Q: The target is the UPF0102 protein FDZ69_08450, from bacteria.

Target sequence: MTEARLSLGRLGEDLAVRHLEQRGFTILARNHRTPVGELDIVARDRSHLLFIEVKTRRSTAFGVPAEAVGARKQRQIVRAAQWYLASRRFPDLQPRFDVIAVIAGRGEPAVTHIANAFGL

Starting minibinder: MSREERREAFREIRRAARRIARENPGLSDEELLAKFMKEVFPLIEEKTDDPGLQFLFFRKVYREARRR

Computed backbone of the complex, before any changes:
Amino acid sequence: MTEARLSLGRLGEDLAVRHLEQRGFTILARNHRTPVGELDIVARDRSHLLFIEVKTRRSTAFGVPAEAVGARKQRQIVRAAQWYLASRRFPDLQPRFDVIAVIAGRGEPAVTHIANAFGL
Amino acid sequence: MSREERREAFREIRRAARRIARENPGLSDEELLAKFMKEVFPLIEEKTDDPGLQFLFFRKVYREARRR
């Protein structure tokens, strides 16, 4: 993985966290590792526990939505979320799987938050 | 998936989860989780490709098994 790609991913994740905090979400974890995969961001509000995948690119390529998450990655995220919750209690929170798409081109980055991107 | 189909799928999953827990007494919570991820979660994936239902079904049967 090139240094440029590592920097872009870190930028995208930082922008996603800022977006969430500005909207009143509490960040519970970043880059949380489990035996079955990694969760980019875990966050909550009053009613939901959010498992958020961050997708970052420099431009909107024609025809491919930035928010797309393939079936294999969706399964990995669901499995990792089960590990996260195995020893934790959130009795009043409904789990939700979101995507935050970041377009970090020239000028101001574009951040799109897709709630319930898969499941539910 | 209708309410009836959801209930039938869950009964099958729960039956399998109870069997696996019974056959593996004395596992720590972490060992039980790993066993359920390996042996129960694929059965759940057979019943539904809906991540929300997968999550709900697994959580219910794993929590039940921990209370043993």

A: All structures and binding changes described here are predictions, not measurements.

Q: What does Phe55→Arg do in the binder's third helix?

A: It is predicted to diminish binding. Phe55 lies against the target's Ala81, Gln82, Leu85, Pro95 and Phe97, and with arginine no reliable complex emerges. This mostly nonpolar patch probably offers little compensation for burying a charge.

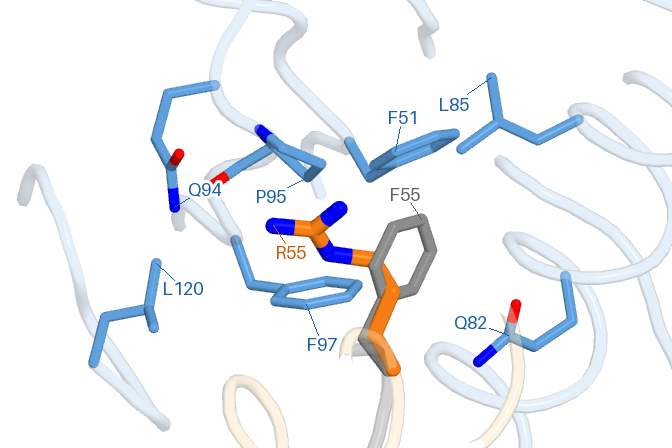
Phe55→Arg overlaid on the earlier pose near target Leu85, Pro95 and Phe97, with the old side chain gray, the new orange and target residues blue. Each close-up shows one of several predicted models, with close polar atoms joined by dashes; only those that persist from model to model count as bonds in the text.

Q: And Pro42→Glu/Phe55→Trp, in the second and third helices?

A: The pair is inferior by the score, with an uncertain pose. Binder Pro42 only grazes target Arg79, whereas Phe55 is well surrounded. Tryptophan may be too large there, but neither mutation is tested alone.

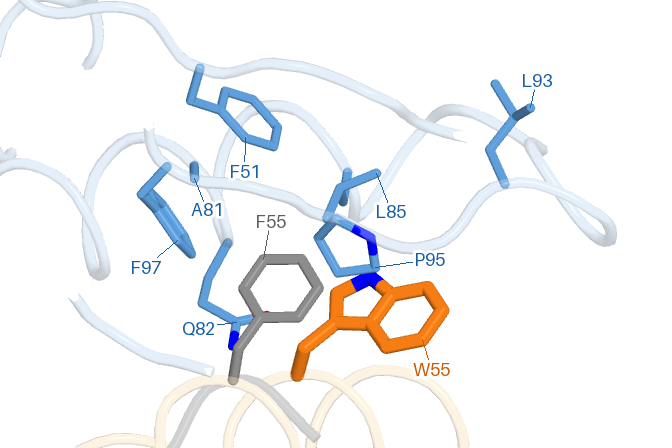
Phe55→Trp with target Leu85, Pro95 and Phe97.

Q: How about Phe58→Tyr, in the third helix?

A: This step is predicted to diminish binding. Phe58 rests on target Gln82, and the variant cannot be placed with confidence. The added hydroxyl may lack room or a hydrogen-bond partner.

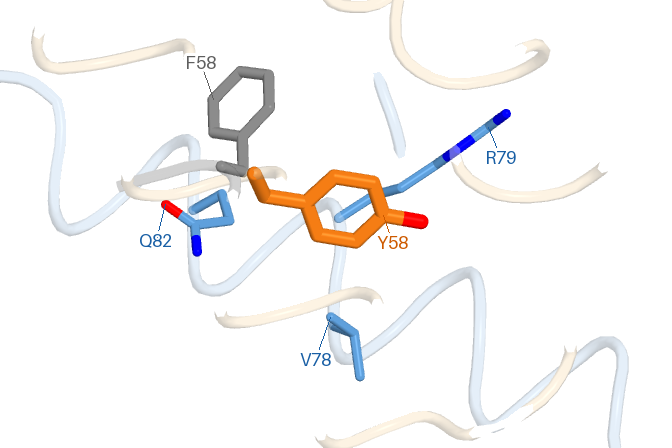
Phe58→Tyr beside target Val78, Arg79 and Gln82.

Q: What about Arg66→Tyr, near the binder's C-terminus?

A: Predicted binding is essentially unchanged, so the parent sequence stays. Arg66 hydrogen-bonds to the backbone of target Ala86, while tyrosine finds no lasting partner. Binder Glu45 also loses its salt bridge to target Arg75, and binder Met37 gains target Val36. The Arg66 bond appears dispensable.

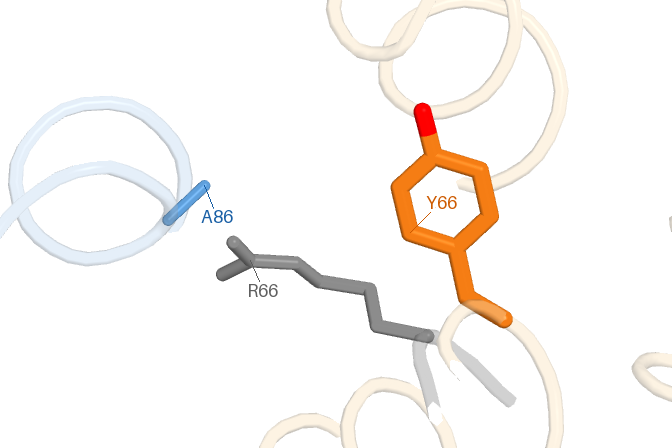
Arg66→Tyr near target Ala86.

Q: What happens with Phe41→Val, in the second helix?

A: It is predicted to boost binding greatly and becomes the parent sequence. Phe41 touches target Val78 and Arg79; valine keeps Arg79 and releases Val78. Binder Met37 reaches target Val36, while Glu45 loses its salt bridge to target Arg75 and Phe55 its backbone hydrogen bond with target Gln82. These contacts hardly explain the gain, but a smaller side chain may let the helices settle together better.

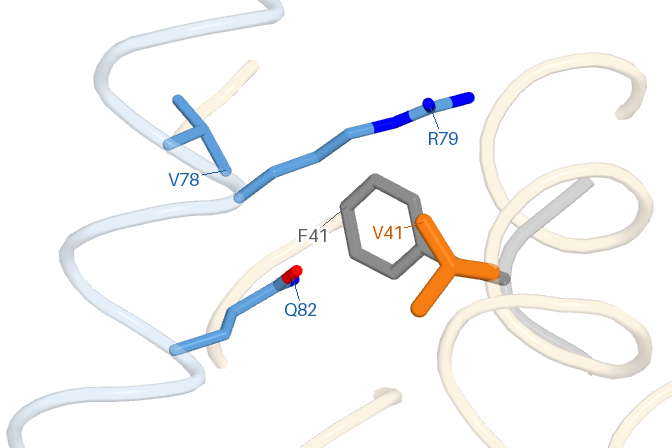
Phe41→Val against target Val78, Arg79 and Gln82.

Q: How does Phe58→Asn fare?

A: It is far inferior by the score. The ring that covers target Gln82 is gone, and no dependable pose remains. A short polar amide probably cannot replace that broad packing surface.

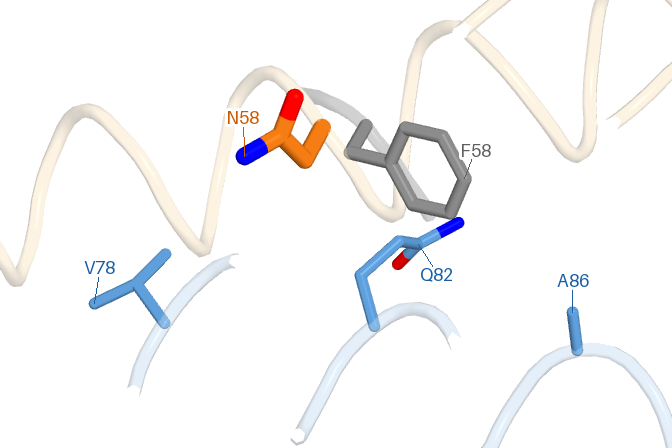
Phe58→Asn with target Val78, Gln82 and Ala86.

Q: And Phe58→Pro?

A: The step is predicted to diminish binding sharply, again without a trustworthy pose. Proline removes the ring from target Gln82 and may also distort the helix. Taken with tyrosine and asparagine, this suggests the site needs both phenylalanine's shape and its nonpolar character.

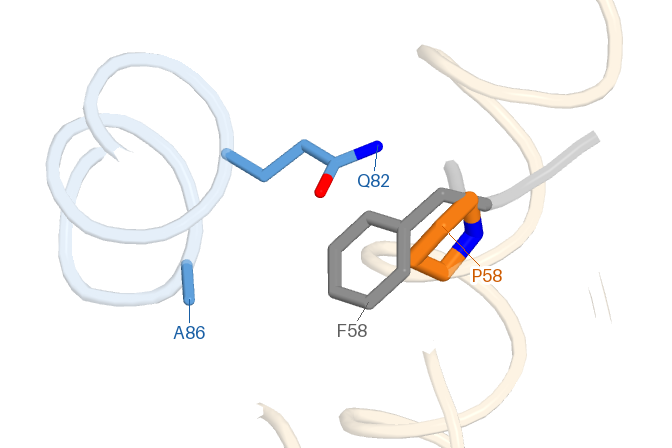
Phe58→Pro near target Gln82 and Ala86.

Q: What comes of Leu33→Phe/Pro51→Lys, in the second and third helices?

A: By the score, the pair is much inferior. In the parent sequence, Leu33 contacts target Trp83 and Ala86, and Pro51 contacts target Val78, Phe118 and Gly119. The variant's placement is unreliable. Crowding at 33 or a charge among nonpolar neighbours at 51 could be responsible.

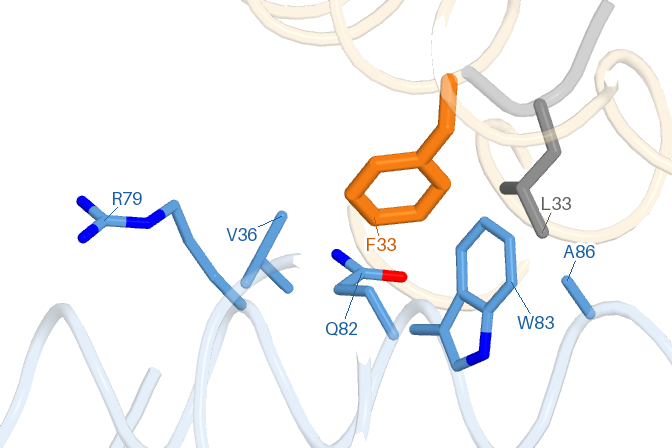
Leu33→Phe beside target Trp83 and Ala86.

Q: What about Gly26→Arg/Pro51→Ala, in a loop and at the start of the third helix?

A: Together they are predicted to boost binding, and both enter the parent sequence. Position 26 makes no stable target contact before or after. Ala51 keeps target Phe118 and exchanges Val78 and Gly119 for Phe97. Binder Asp50, Phe55 and Leu56 gain target Gly119, Phe51 and Pro95, respectively, while binder Ala34 leaves target Trp83 and Phe55 leaves target Gln82. The third helix seems to sit better on the nonpolar patch, though neither mutation can claim sole credit.

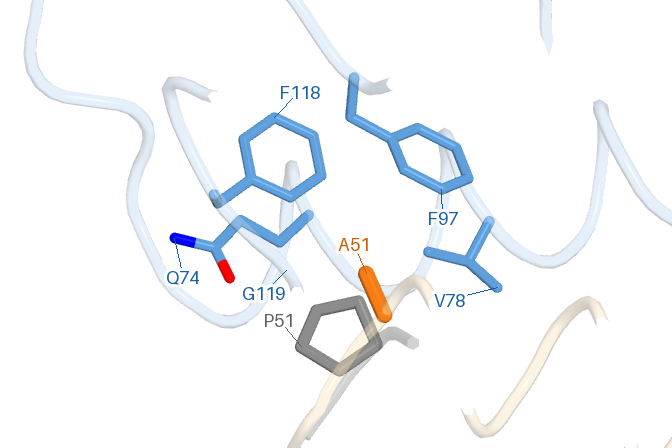
Pro51→Ala with target Val78, Phe97, Phe118 and Gly119.

Q: What does Met37→Phe do in the second helix?

A: It is inferior by the score. Phenylalanine keeps methionine's contacts with target Val36, Gln82 and Trp83 and adds Arg79. Binder Ala51, however, shifts from target Phe118 to Gly119, and binder Asp50 and Leu56 lose their target contacts. The rigid ring may displace the binder where flexible methionine adapts.

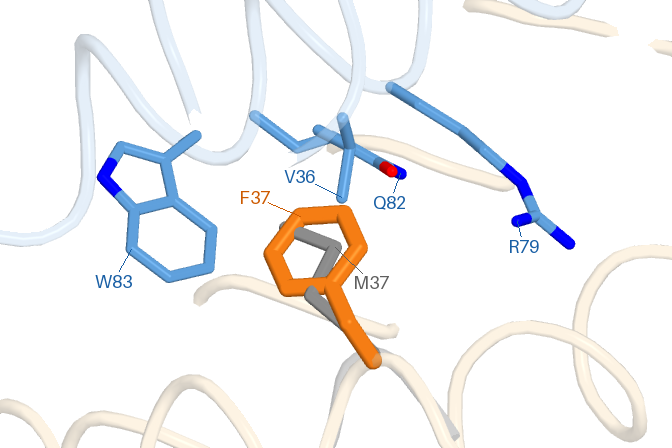
Met37→Phe among target Val36, Arg79, Gln82 and Trp83.

Q: And Gln54→Val/Arg59→Glu, both in the third helix?

A: They are predicted to diminish binding severely, leaving the pose in doubt. Gln54 makes a backbone hydrogen bond with target Gln82. Arg59 lies along target Leu85 and Asp92 and hydrogen-bonds to the backbone of Leu93. Glutamate could repel Asp92, and valine is a poor helix former, but their effects cannot be separated.

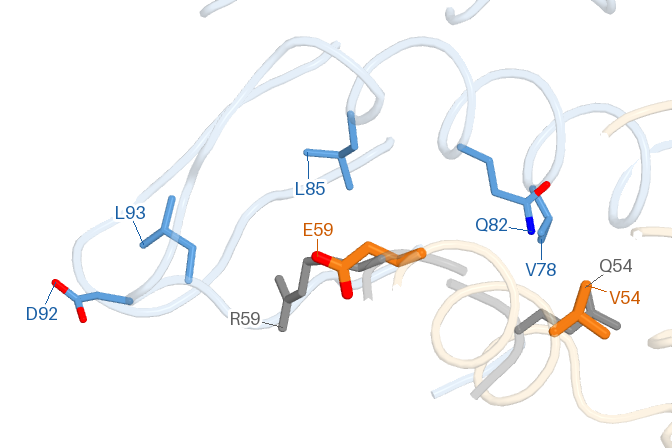
Gln54→Val/Arg59→Glu near target Gln82, Leu85, Asp92 and Leu93.

Q: How does Leu56→Glu, in the same helix, compare?

A: The score rates it inferior. Leucine sits on target Pro95, which glutamate only brushes. Binder Phe55 also loses target Phe97, Arg59 slips off target Asp92, and Asp50 leaves target Gly119. A carboxylate is probably a poor partner for proline's nonpolar ring.

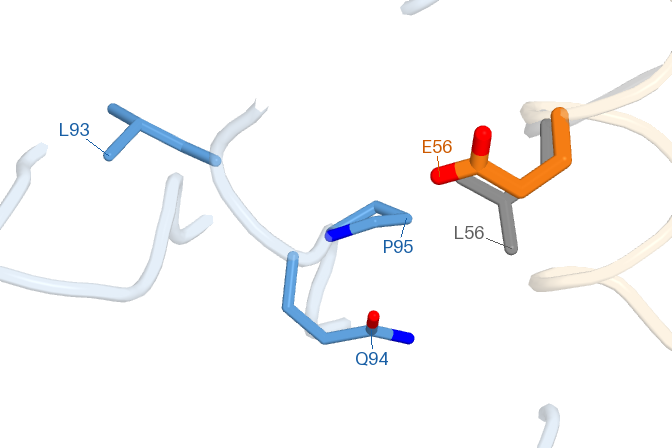
Leu56→Glu beside target Leu93, Gln94 and Pro95.

Q: What if Val41→Phe restores the original residue?

A: That is predicted to diminish binding greatly. Val41 now touches target Arg79 and Gln82, and phenylalanine adds Val78. Although binder Ala34, Met37 and Phe55 gain contacts, Asp50 loses target Gly119, Ala51 loses target Phe118, and Gln54 loses its hydrogen bond with target Gln82. Both directions favor valine, suggesting that bulk here unseats the start of the third helix.

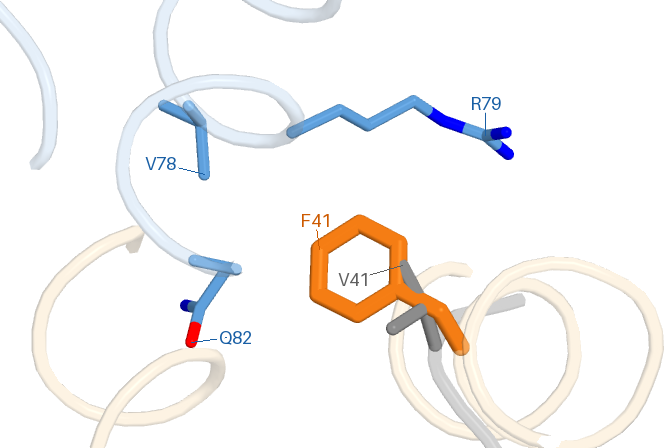
Val41→Phe against target Val78, Arg79 and Gln82.

Q: What about Arg63→Thr, late in the third helix?

A: This step is inferior by the score. Arg63 forms a salt bridge with target Asp92 and a hydrogen bond to the backbone of target Phe90. Threonine, short and uncharged, makes neither, and binder Asp50, Ala51 and Gln54 lose the same contacts as in the previous step. Arginine's reach and charge probably anchor this target loop.

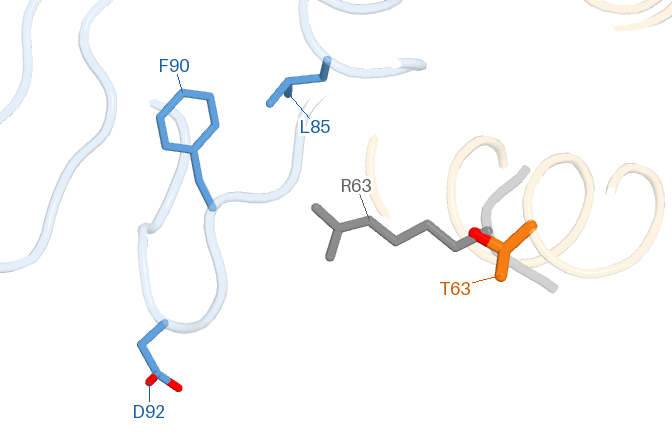
Arg63→Thr near target Leu85, Phe90 and Asp92.

Q: And Arg59→His, a turn earlier?

A: Histidine is predicted to diminish binding. Arginine's contacts with target Leu85, Asp92 and the Leu93 backbone disappear, and histidine makes no lasting ones of its own. Binder Glu30 and Ala34 gain target Trp83, apparently without compensating. The position seems to need a long, positively charged hydrogen-bond donor.

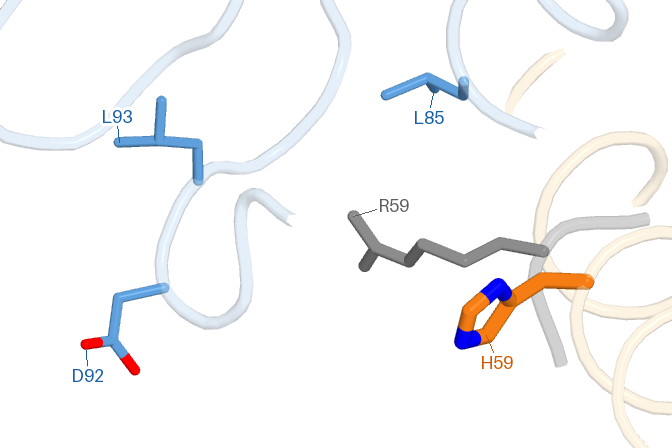
Arg59→His with target Leu85, Asp92 and Leu93.

Q: What does Thr48→Phe do in the loop before the third helix?

A: It is about level with the parent sequence by the score and is not kept. Neither side chain engages the target consistently, though binder Glu30 gains target Trp83. The ring apparently has no target surface to cover.

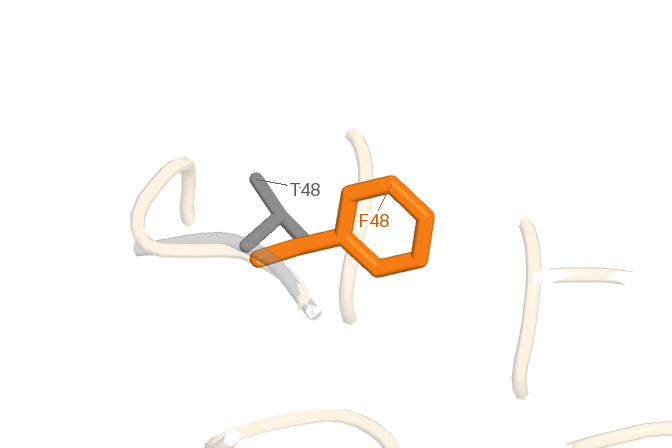
Thr48→Phe, with no target residue close enough to draw.

Q: How about Leu33→Ile, in the second helix?

A: It is predicted to boost binding and joins the parent sequence. Isoleucine keeps leucine's contacts with target Trp83 and Ala86 and adds Ser87, while binder Glu30 and Ala34 settle onto Trp83. Branching closer to the backbone may suit this surface better.

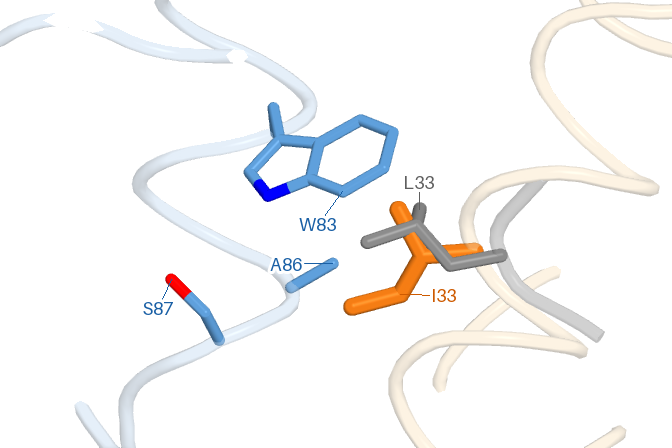
Leu33→Ile against target Trp83, Ala86 and Ser87.

Q: Which design comes out best overall?

A: The one carrying Gly26→Arg/Leu33→Ile/Phe41→Val/Pro51→Ala. It is far superior to the start by the score, and its interface is predicted with confidence.

Final sequence: MSREERREAFREIRRAARRIARENPRLSDEELIAKFMKEVVPLIEEKTDDAGLQFLFFRKVYREARRR

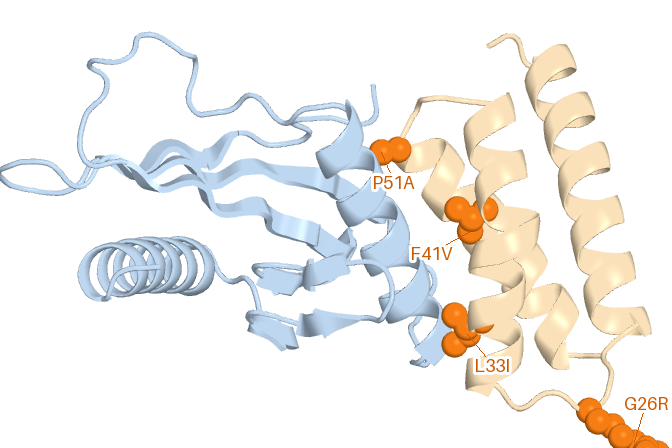
The final complex, with the target pale blue, the binder pale orange and side chains that differ from the start as orange spheres.

Q: What does this target want from a binder?

A: The predictions favor modestly sized nonpolar residues along the binder's second helix: Ile33 and Met37 around target Trp83, and Val41 against target Arg79 and Gln82. In the third helix, they favor Phe55 on the target's Phe51, Leu85, Pro95 and Phe97, Leu56 on target Pro95, and Phe58 on target Gln82 and Ala86. Ala51 fits beside target Phe97 and Phe118, though it is tested only alongside Arg26. Binder Arg59 and Arg63 supply long, positive side chains for target Asp92 and the nearby backbone.

The predictions argue against phenylalanine at binder positions 37 and 41, charge at 55 or 56, tyrosine, asparagine or proline at 58, and shorter replacements for the arginines at 59 and 63. Aromatic rings at 48 or 66 bring no predicted benefit.